The binder covers a patch of the transcriptional regulator ImmR made of helices and a short connecting loop, where hydrophobic side chains lie among charged and polar ones.

The target sequence is: MNILGKRIKQLREENHLNQIELAKTLNISNTTLSQYETGQRVPSDDVKIKICKIFNVTLDYLLGVSETRNYETETIAAHHDGEEFTNEELEEIEAFKEFVKSRRNK

The starting binder, a nanobody, is: QVQLQESGGGLVQPGGSLRLSCAASGTIDSINAMGWYRQAPGKERELVASIINGEFTMYAESVEGRFTISRDNVKNTLYLQMNSLKPEDTAMYYCRDFRSDSWGQGTQVTVSS

Here is the predicted structure of the unmutated complex.
């Protein structure tokens, strides 16, 4: 199961938004959002960035690299450098996504 | 705990304007996601506009380009500027804080000639 979809759903429910409301905010269909949340479809980088900005979380958190949201915690713990991800780091995140899934919910 | 109070509704002619206000009180430091809903007679309540994290606005297709949602962080007040009003905008308008799932009592907007 895709941790990205799980975290999208968690963030949405914590903010008391139904799928139709969040889908409108993201300018996507309700069906597309449902597919993101179940892991049937992976959102584009633009949509991931929008989700991070909407819910005030880091990309590291959304992708399952970090357990720290940076929501009022004042740190982006998943960014070892405190910087944006490079292309190489993004590829590593994809590999770690597979690794994290094989370890189950960390 | 968030308490919400709407105001600014009324009777207006087609093409007119109104500005709705929603004053928030209580645990207001964490209010980052709010919206306006409306319910016309015999219809279901619908989301009209929302503003999340001070940056992301959404509008229902029926009001896009005519309504503007905004928030005054100092007064902790949510606004809905409604321009070019039409009879189909007639409804009870409600303010909602998404995180606390709190609703106001509503303010009536009536657009008629």

All structures and binding outcomes here are computed predictions, not measurements. Numbering runs sequentially along each chain, without an antibody scheme, and residues are the binder's unless marked as the target's. Each mutant is made from, and compared with, the best design so far, the incumbent.

Q: R99, in CDR3, hydrogen-bonds through its backbone to target H16. Would R99K be preferred over the incumbent for engaging the target?

A: No, neither is predicted to bind better, so the starting design stays. The mutant's pose is uncertain, but keeping the positive charge may be what makes lysine acceptable.

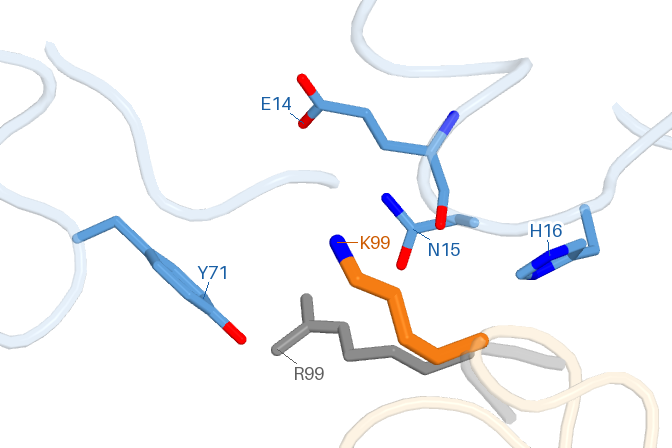
R99K is overlaid on the earlier pose, with the old side chain gray, the new one orange, and target E14, N15, H16 and Y71 blue. These views use one predicted model apiece and draw its polar contacts as dashes; the description keeps to bonds found in a majority of the models.

Q: M58, in CDR2, rests against target K24, and D101, in CDR3, against target H16. Do M58V and D101E together leave the target bound more firmly?

A: No, less firmly, by prediction. The mutant cannot be placed reliably, and neither replacement can be blamed alone.

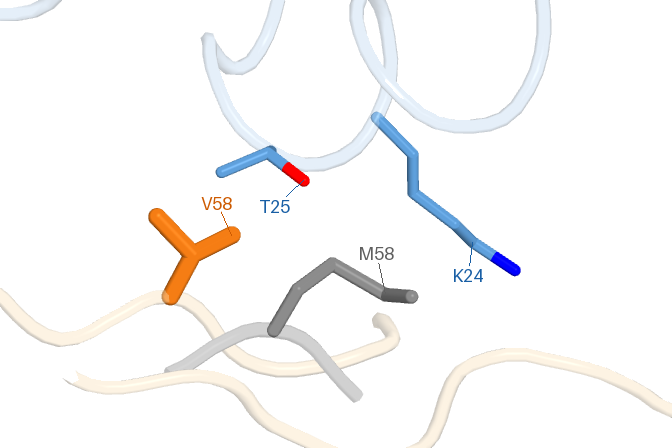
M58V is shown with target K24 and T25.

Q: I31, in CDR1, has no steady contact, while M58 touches target K24. If we introduce I31F and M58T, does binding go down?

A: No, predicted binding goes up, and this mutant becomes the incumbent. F31 grazes target N15 and F55, T58 meets target K24 and T25, and binder N53 gains a hydrogen bond to the backbone of target I54. The broader contact probably helps, though either replacement could be responsible.

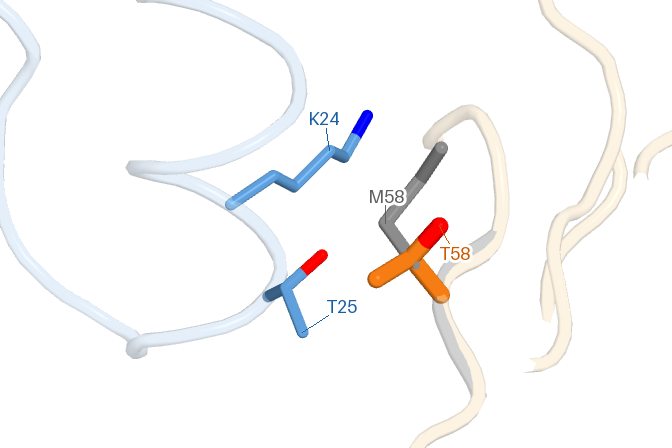
M58T is shown in the mutant's pose with target K24 and T25.

Q: Recall the backbone bond from R99 to target H16. Is R99E a neutral change for binding?

A: No, it is predicted to be highly detrimental. No reliable pose emerges, but reversing the charge near target E14 could introduce repulsion.

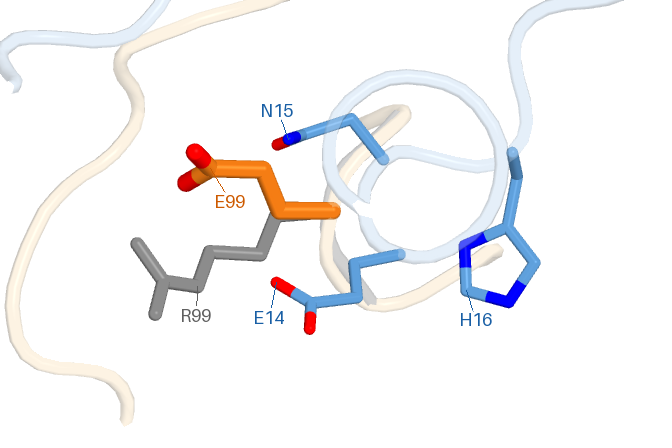
R99E is overlaid on the earlier pose beside target E14, N15 and H16.

Q: If we instead make R99L, at that same contact with target H16, do we lose affinity?

A: Yes, predicted affinity falls steeply. The pose is again unresolved, but leucine is uncharged, which suggests that losing arginine is costly even without repulsion.

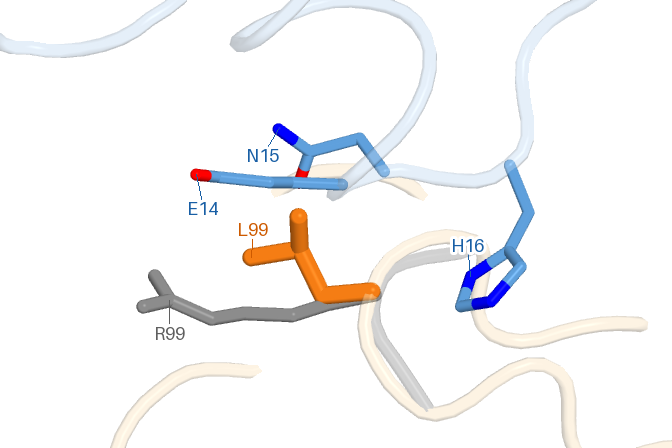
R99L is overlaid on the earlier pose near target E14, N15 and H16.

Q: A33, in CDR1, makes no consistent contact. If A33M goes into the binder, is the complex more or less stable?

A: Far more stable in the model, and A33M is carried forward. Methionine reaches target N15, I54 and F55, probably filling a largely hydrophobic space that alanine leaves open. F31 also meets target I54, although N53 loses its bond to that residue and R96 stops packing against target H16.

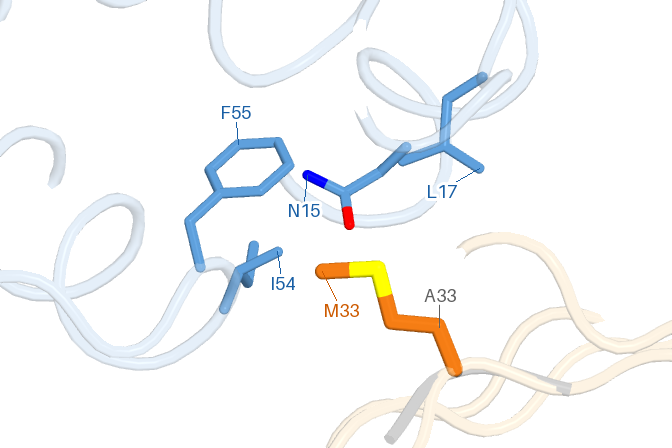
A33M is shown in the mutant's pose with target N15, L17, I54 and F55.

Q: F98, in CDR3, lies against target L17 and bonds through its backbone to target H16. Would F98N be preferred over the incumbent?

A: No, predicted binding is about equal, and F98 stays. Asparagine keeps the backbone bond but leaves target L17, while F56 loses touch with target T25. The ring at 98 seems dispensable here.

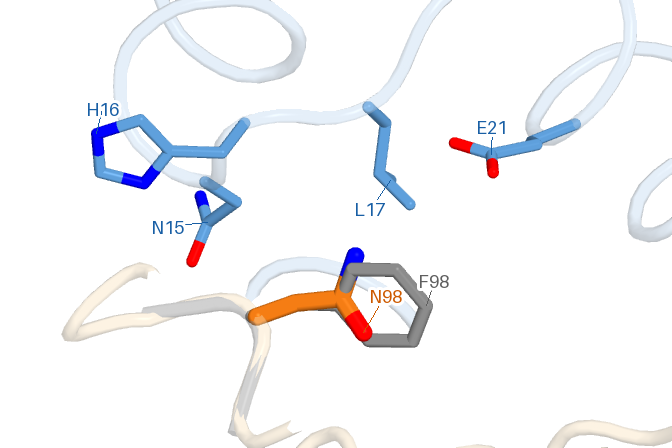
F98N is shown with target N15, H16, L17 and E21.

Q: G54, in CDR2, has no regular partner on the target. Does G54D leave the target held more firmly?

A: Yes, more firmly in the prediction, and G54D joins the incumbent. Aspartate makes no steady contact either. N53 regains its bond to the backbone of target I54, while F31 loses contact with target I54, F55 and N56. The benefit looks indirect, perhaps from a less flexible loop or distant attraction to the target's lysines.

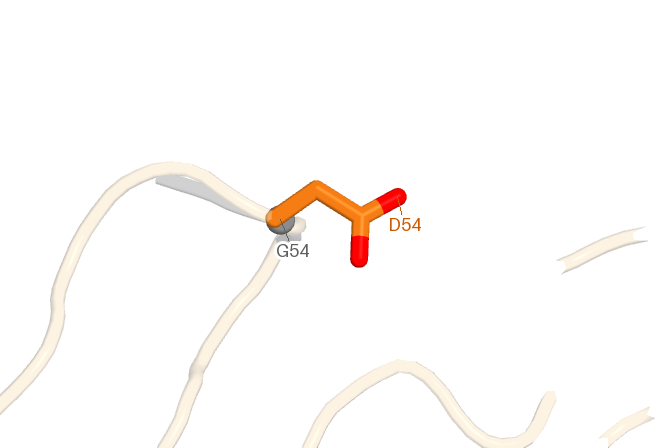
G54D is shown with no target residue close enough to draw.

Q: In CDR2, S50 brushes target T25 and I52 sits against target I54. If we introduce S50H and I52D, does binding go down?

A: Yes, predicted binding drops sharply. There is no dependable pose to inspect. Histidine may crowd the interface, or aspartate may pay a price for shedding water beside a hydrophobic side chain.

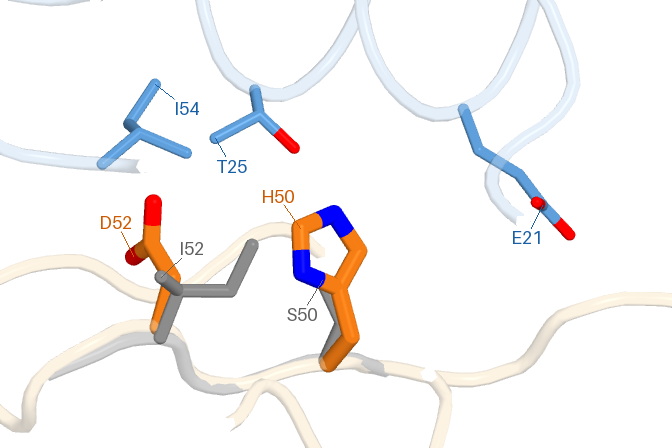
S50H and I52D are overlaid on the earlier pose with target E21, T25 and I54.

Q: F56, in CDR2, contacts target T25, K50, K53 and I54. Is F56M a neutral change?

A: No, it is computed to be very damaging. Methionine retains only target K53 and I54, and N53 loses its bond to target I54. A flexible chain apparently cannot substitute for the ring's broad face.

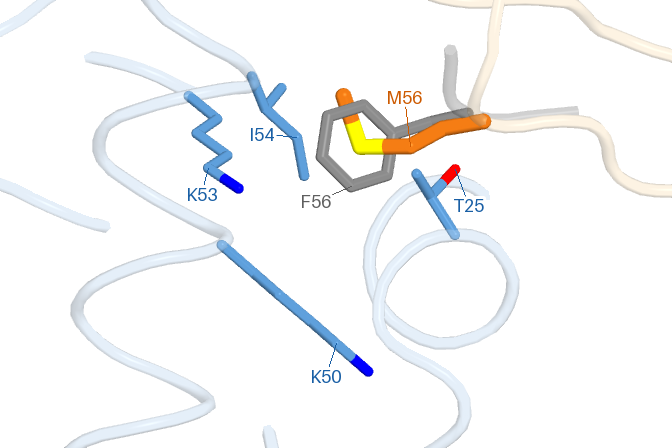
F56M is shown with target T25, K50, K53 and I54.

Q: M33 now rests on target N15 and F55, and S100, in CDR3, skims target H16. If we make M33A and S100R, do we lose affinity?

A: Yes, modelled affinity falls a long way. Neither new residue holds a contact, and the salt bridge from E55 to target K53 disappears, although F31 picks up target N15 and F55, and L47 picks up target E21. Given the earlier A33M result, losing methionine is the likelier cause, but S100R may contribute.

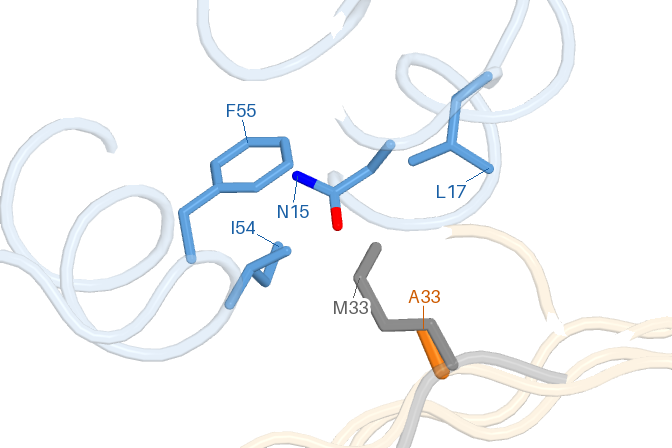
M33A is shown with target N15, L17, I54 and F55.

Q: R99 bonds to target H16, and D101 leans on it. With R99V and D101T, is the complex more or less stable?

A: Much less stable, by computation. Both contacts survive and M33 adds target I54, but R96 loses its hydrogen bond to the backbone of target H16. That loss, or the missing charge at 99, may matter, but the replacements cannot be separated.

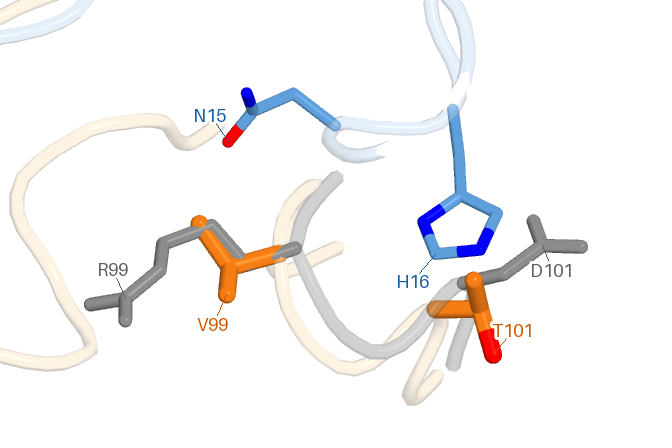
R99V and D101T are shown with target N15 and H16.

Q: I52 presses against target I54. Would I52A be preferred for engaging the target?

A: No, the incumbent is predicted to bind far better. Alanine still touches target I54, but N53 loses its bond there, and M33 trades target N15 and F55 for target L17. Isoleucine's bulk may keep its neighbours seated.

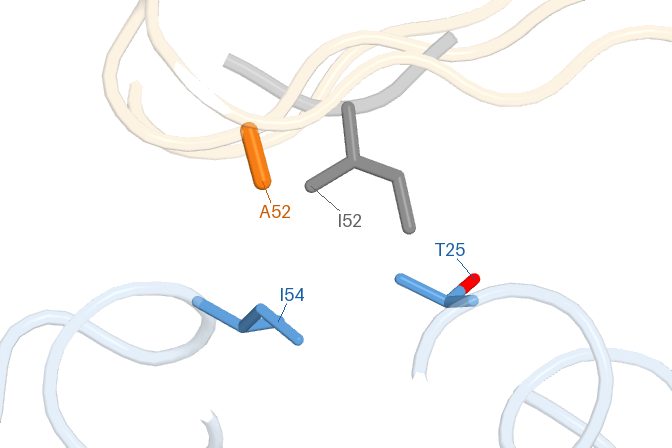
I52A is shown with target T25 and I54.

Q: F56 spans target T25, K50, K53 and I54, while F98 engages target H16 and L17. Do F56V and F98Q leave the target bound more firmly?

A: No, far less firmly in the model. Q98 preserves both contacts, but V56 only grazes target T25. Y37 gains packing against target E21, while N53, E55 and Y59 lose their bonds to target I54, K53 and K24, respectively. Together with F56M, this points toward position 56 as the main cause.

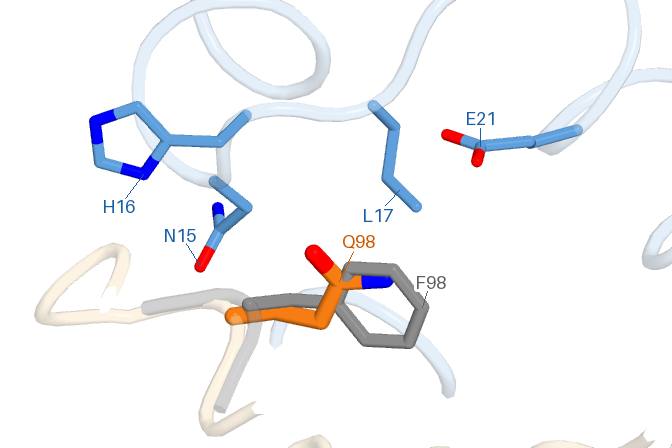
F98Q is shown with target N15, H16, L17 and E21.

Q: R99 meets target H16 through its backbone. If we introduce R99I, does binding go down?

A: Yes, it is expected to drop. Isoleucine lacks that hydrogen bond and only lightly touches target E14, N15 and H16. Across the replacements at 99, only lysine keeps pace with arginine, suggesting a preference for a long, positive side chain.

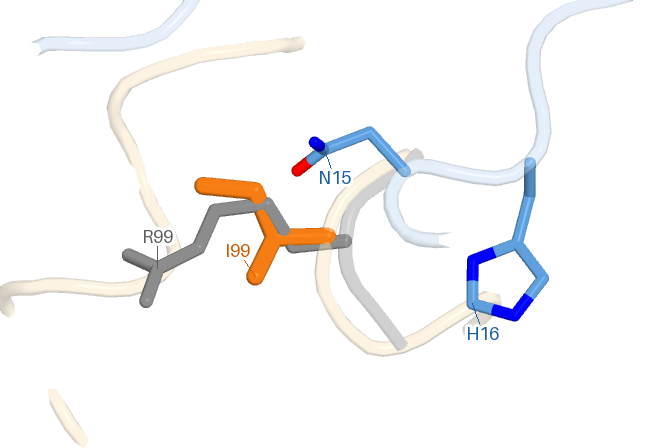
R99I is shown with target N15 and H16.

Q: Consider F56 again, lying across target T25, K50, K53 and I54. Is F56G neutral for binding?

A: No, the predicted penalty is large. Glycine makes no lasting contact. New packing of E55 against target K53 and of R96 against target H16 apparently cannot make up for the missing ring.

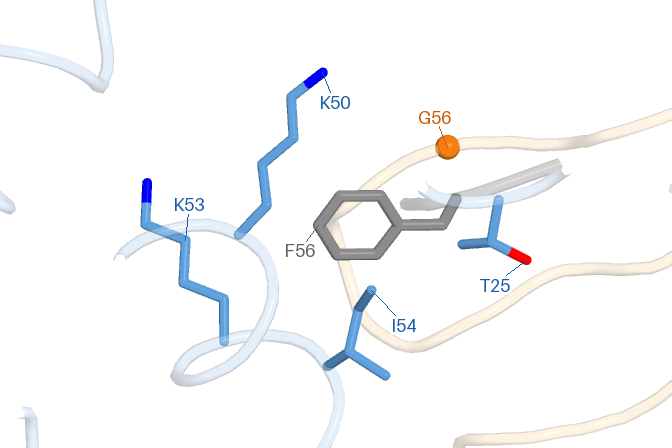
F56G is shown with target T25, K50, K53 and I54.

Q: The backbone of Y59, in CDR2, hydrogen-bonds to target K24. If we make Y59P, do we lose affinity?

A: Yes, computed affinity falls. That bond disappears, as does the one from R99 to target H16. Proline restricts the backbone and lacks an amide hydrogen, so it may distort this segment and shift the binder.

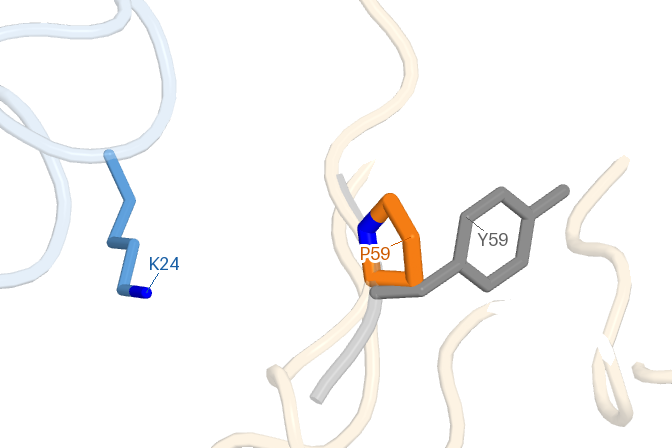
Y59P is shown with target K24.

Q: T58 touches target K24 and T25, and F98 engages target H16 and L17. With T58N and F98V, is the complex more or less stable?

A: Far less stable, the model predicts. N58 keeps target K24 and hydrogen-bonds to target T25, R99 bonds to target N15, and M33 adds target I54. V98 still touches target L17 but loses its backbone bond to target H16. That loss may outweigh the gains, though neither replacement is tested alone.

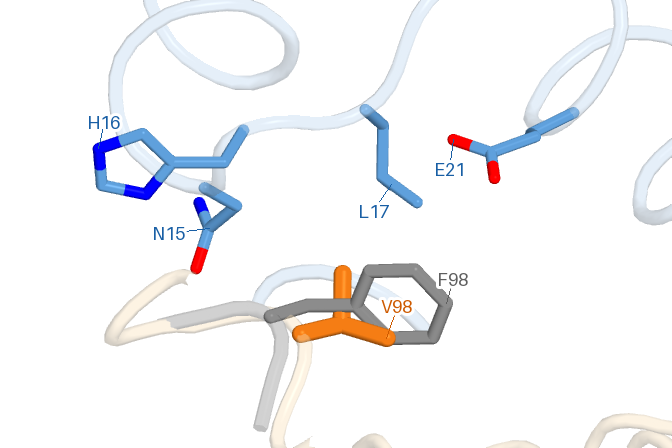
F98V is shown with target N15, H16, L17 and E21.

The best design carries I31F, A33M, G54D and M58T. It is predicted to bind far better than the start, with a confidently modelled interface.

Its sequence is: QVQLQESGGGLVQPGGSLRLSCAASGTIDSFNMMGWYRQAPGKERELVASIINDEFTTYAESVEGRFTISRDNVKNTLYLQMNSLKPEDTAMYYCRDFRSDSWGQGTQVTVSS

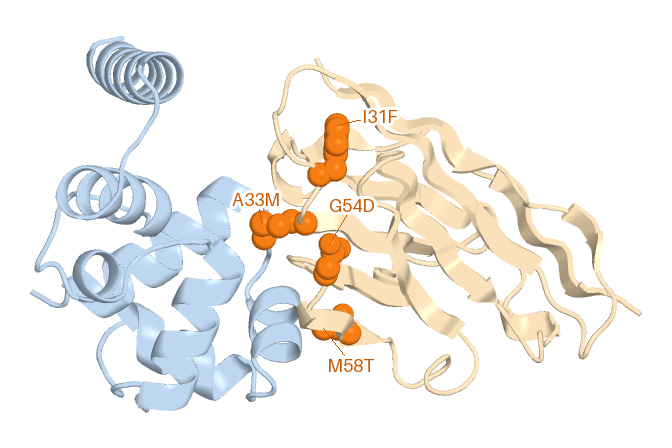
The final complex shows the target in pale blue and the binder in pale orange, with side chains that differ from the start as orange spheres.

What, then, does this target want? The predictions favor substantial hydrophobic side chains around target I54 and F55: methionine at 33, isoleucine at 52 and phenylalanine at 56. They also favor aspartate at 54, apparently indirectly, and F31 with T58, supported only as a pair.

Polar contacts surround that core. N53 bonds to the backbone of target K53 and I54, E55 pairs with target K53, and the backbone of Y59 holds target K24. Framework Y37 and CDR3 R96 engage target E21, while R96 and the backbones of F98 and R99 bond to target H16. Position 99 appears to need a positive side chain, whereas 98 can give up its ring in a mutant that keeps the backbone bond.

The predictions argue against shrinking 33, 52 or 56, placing an acidic or hydrophobic residue at 99, or putting proline at 59.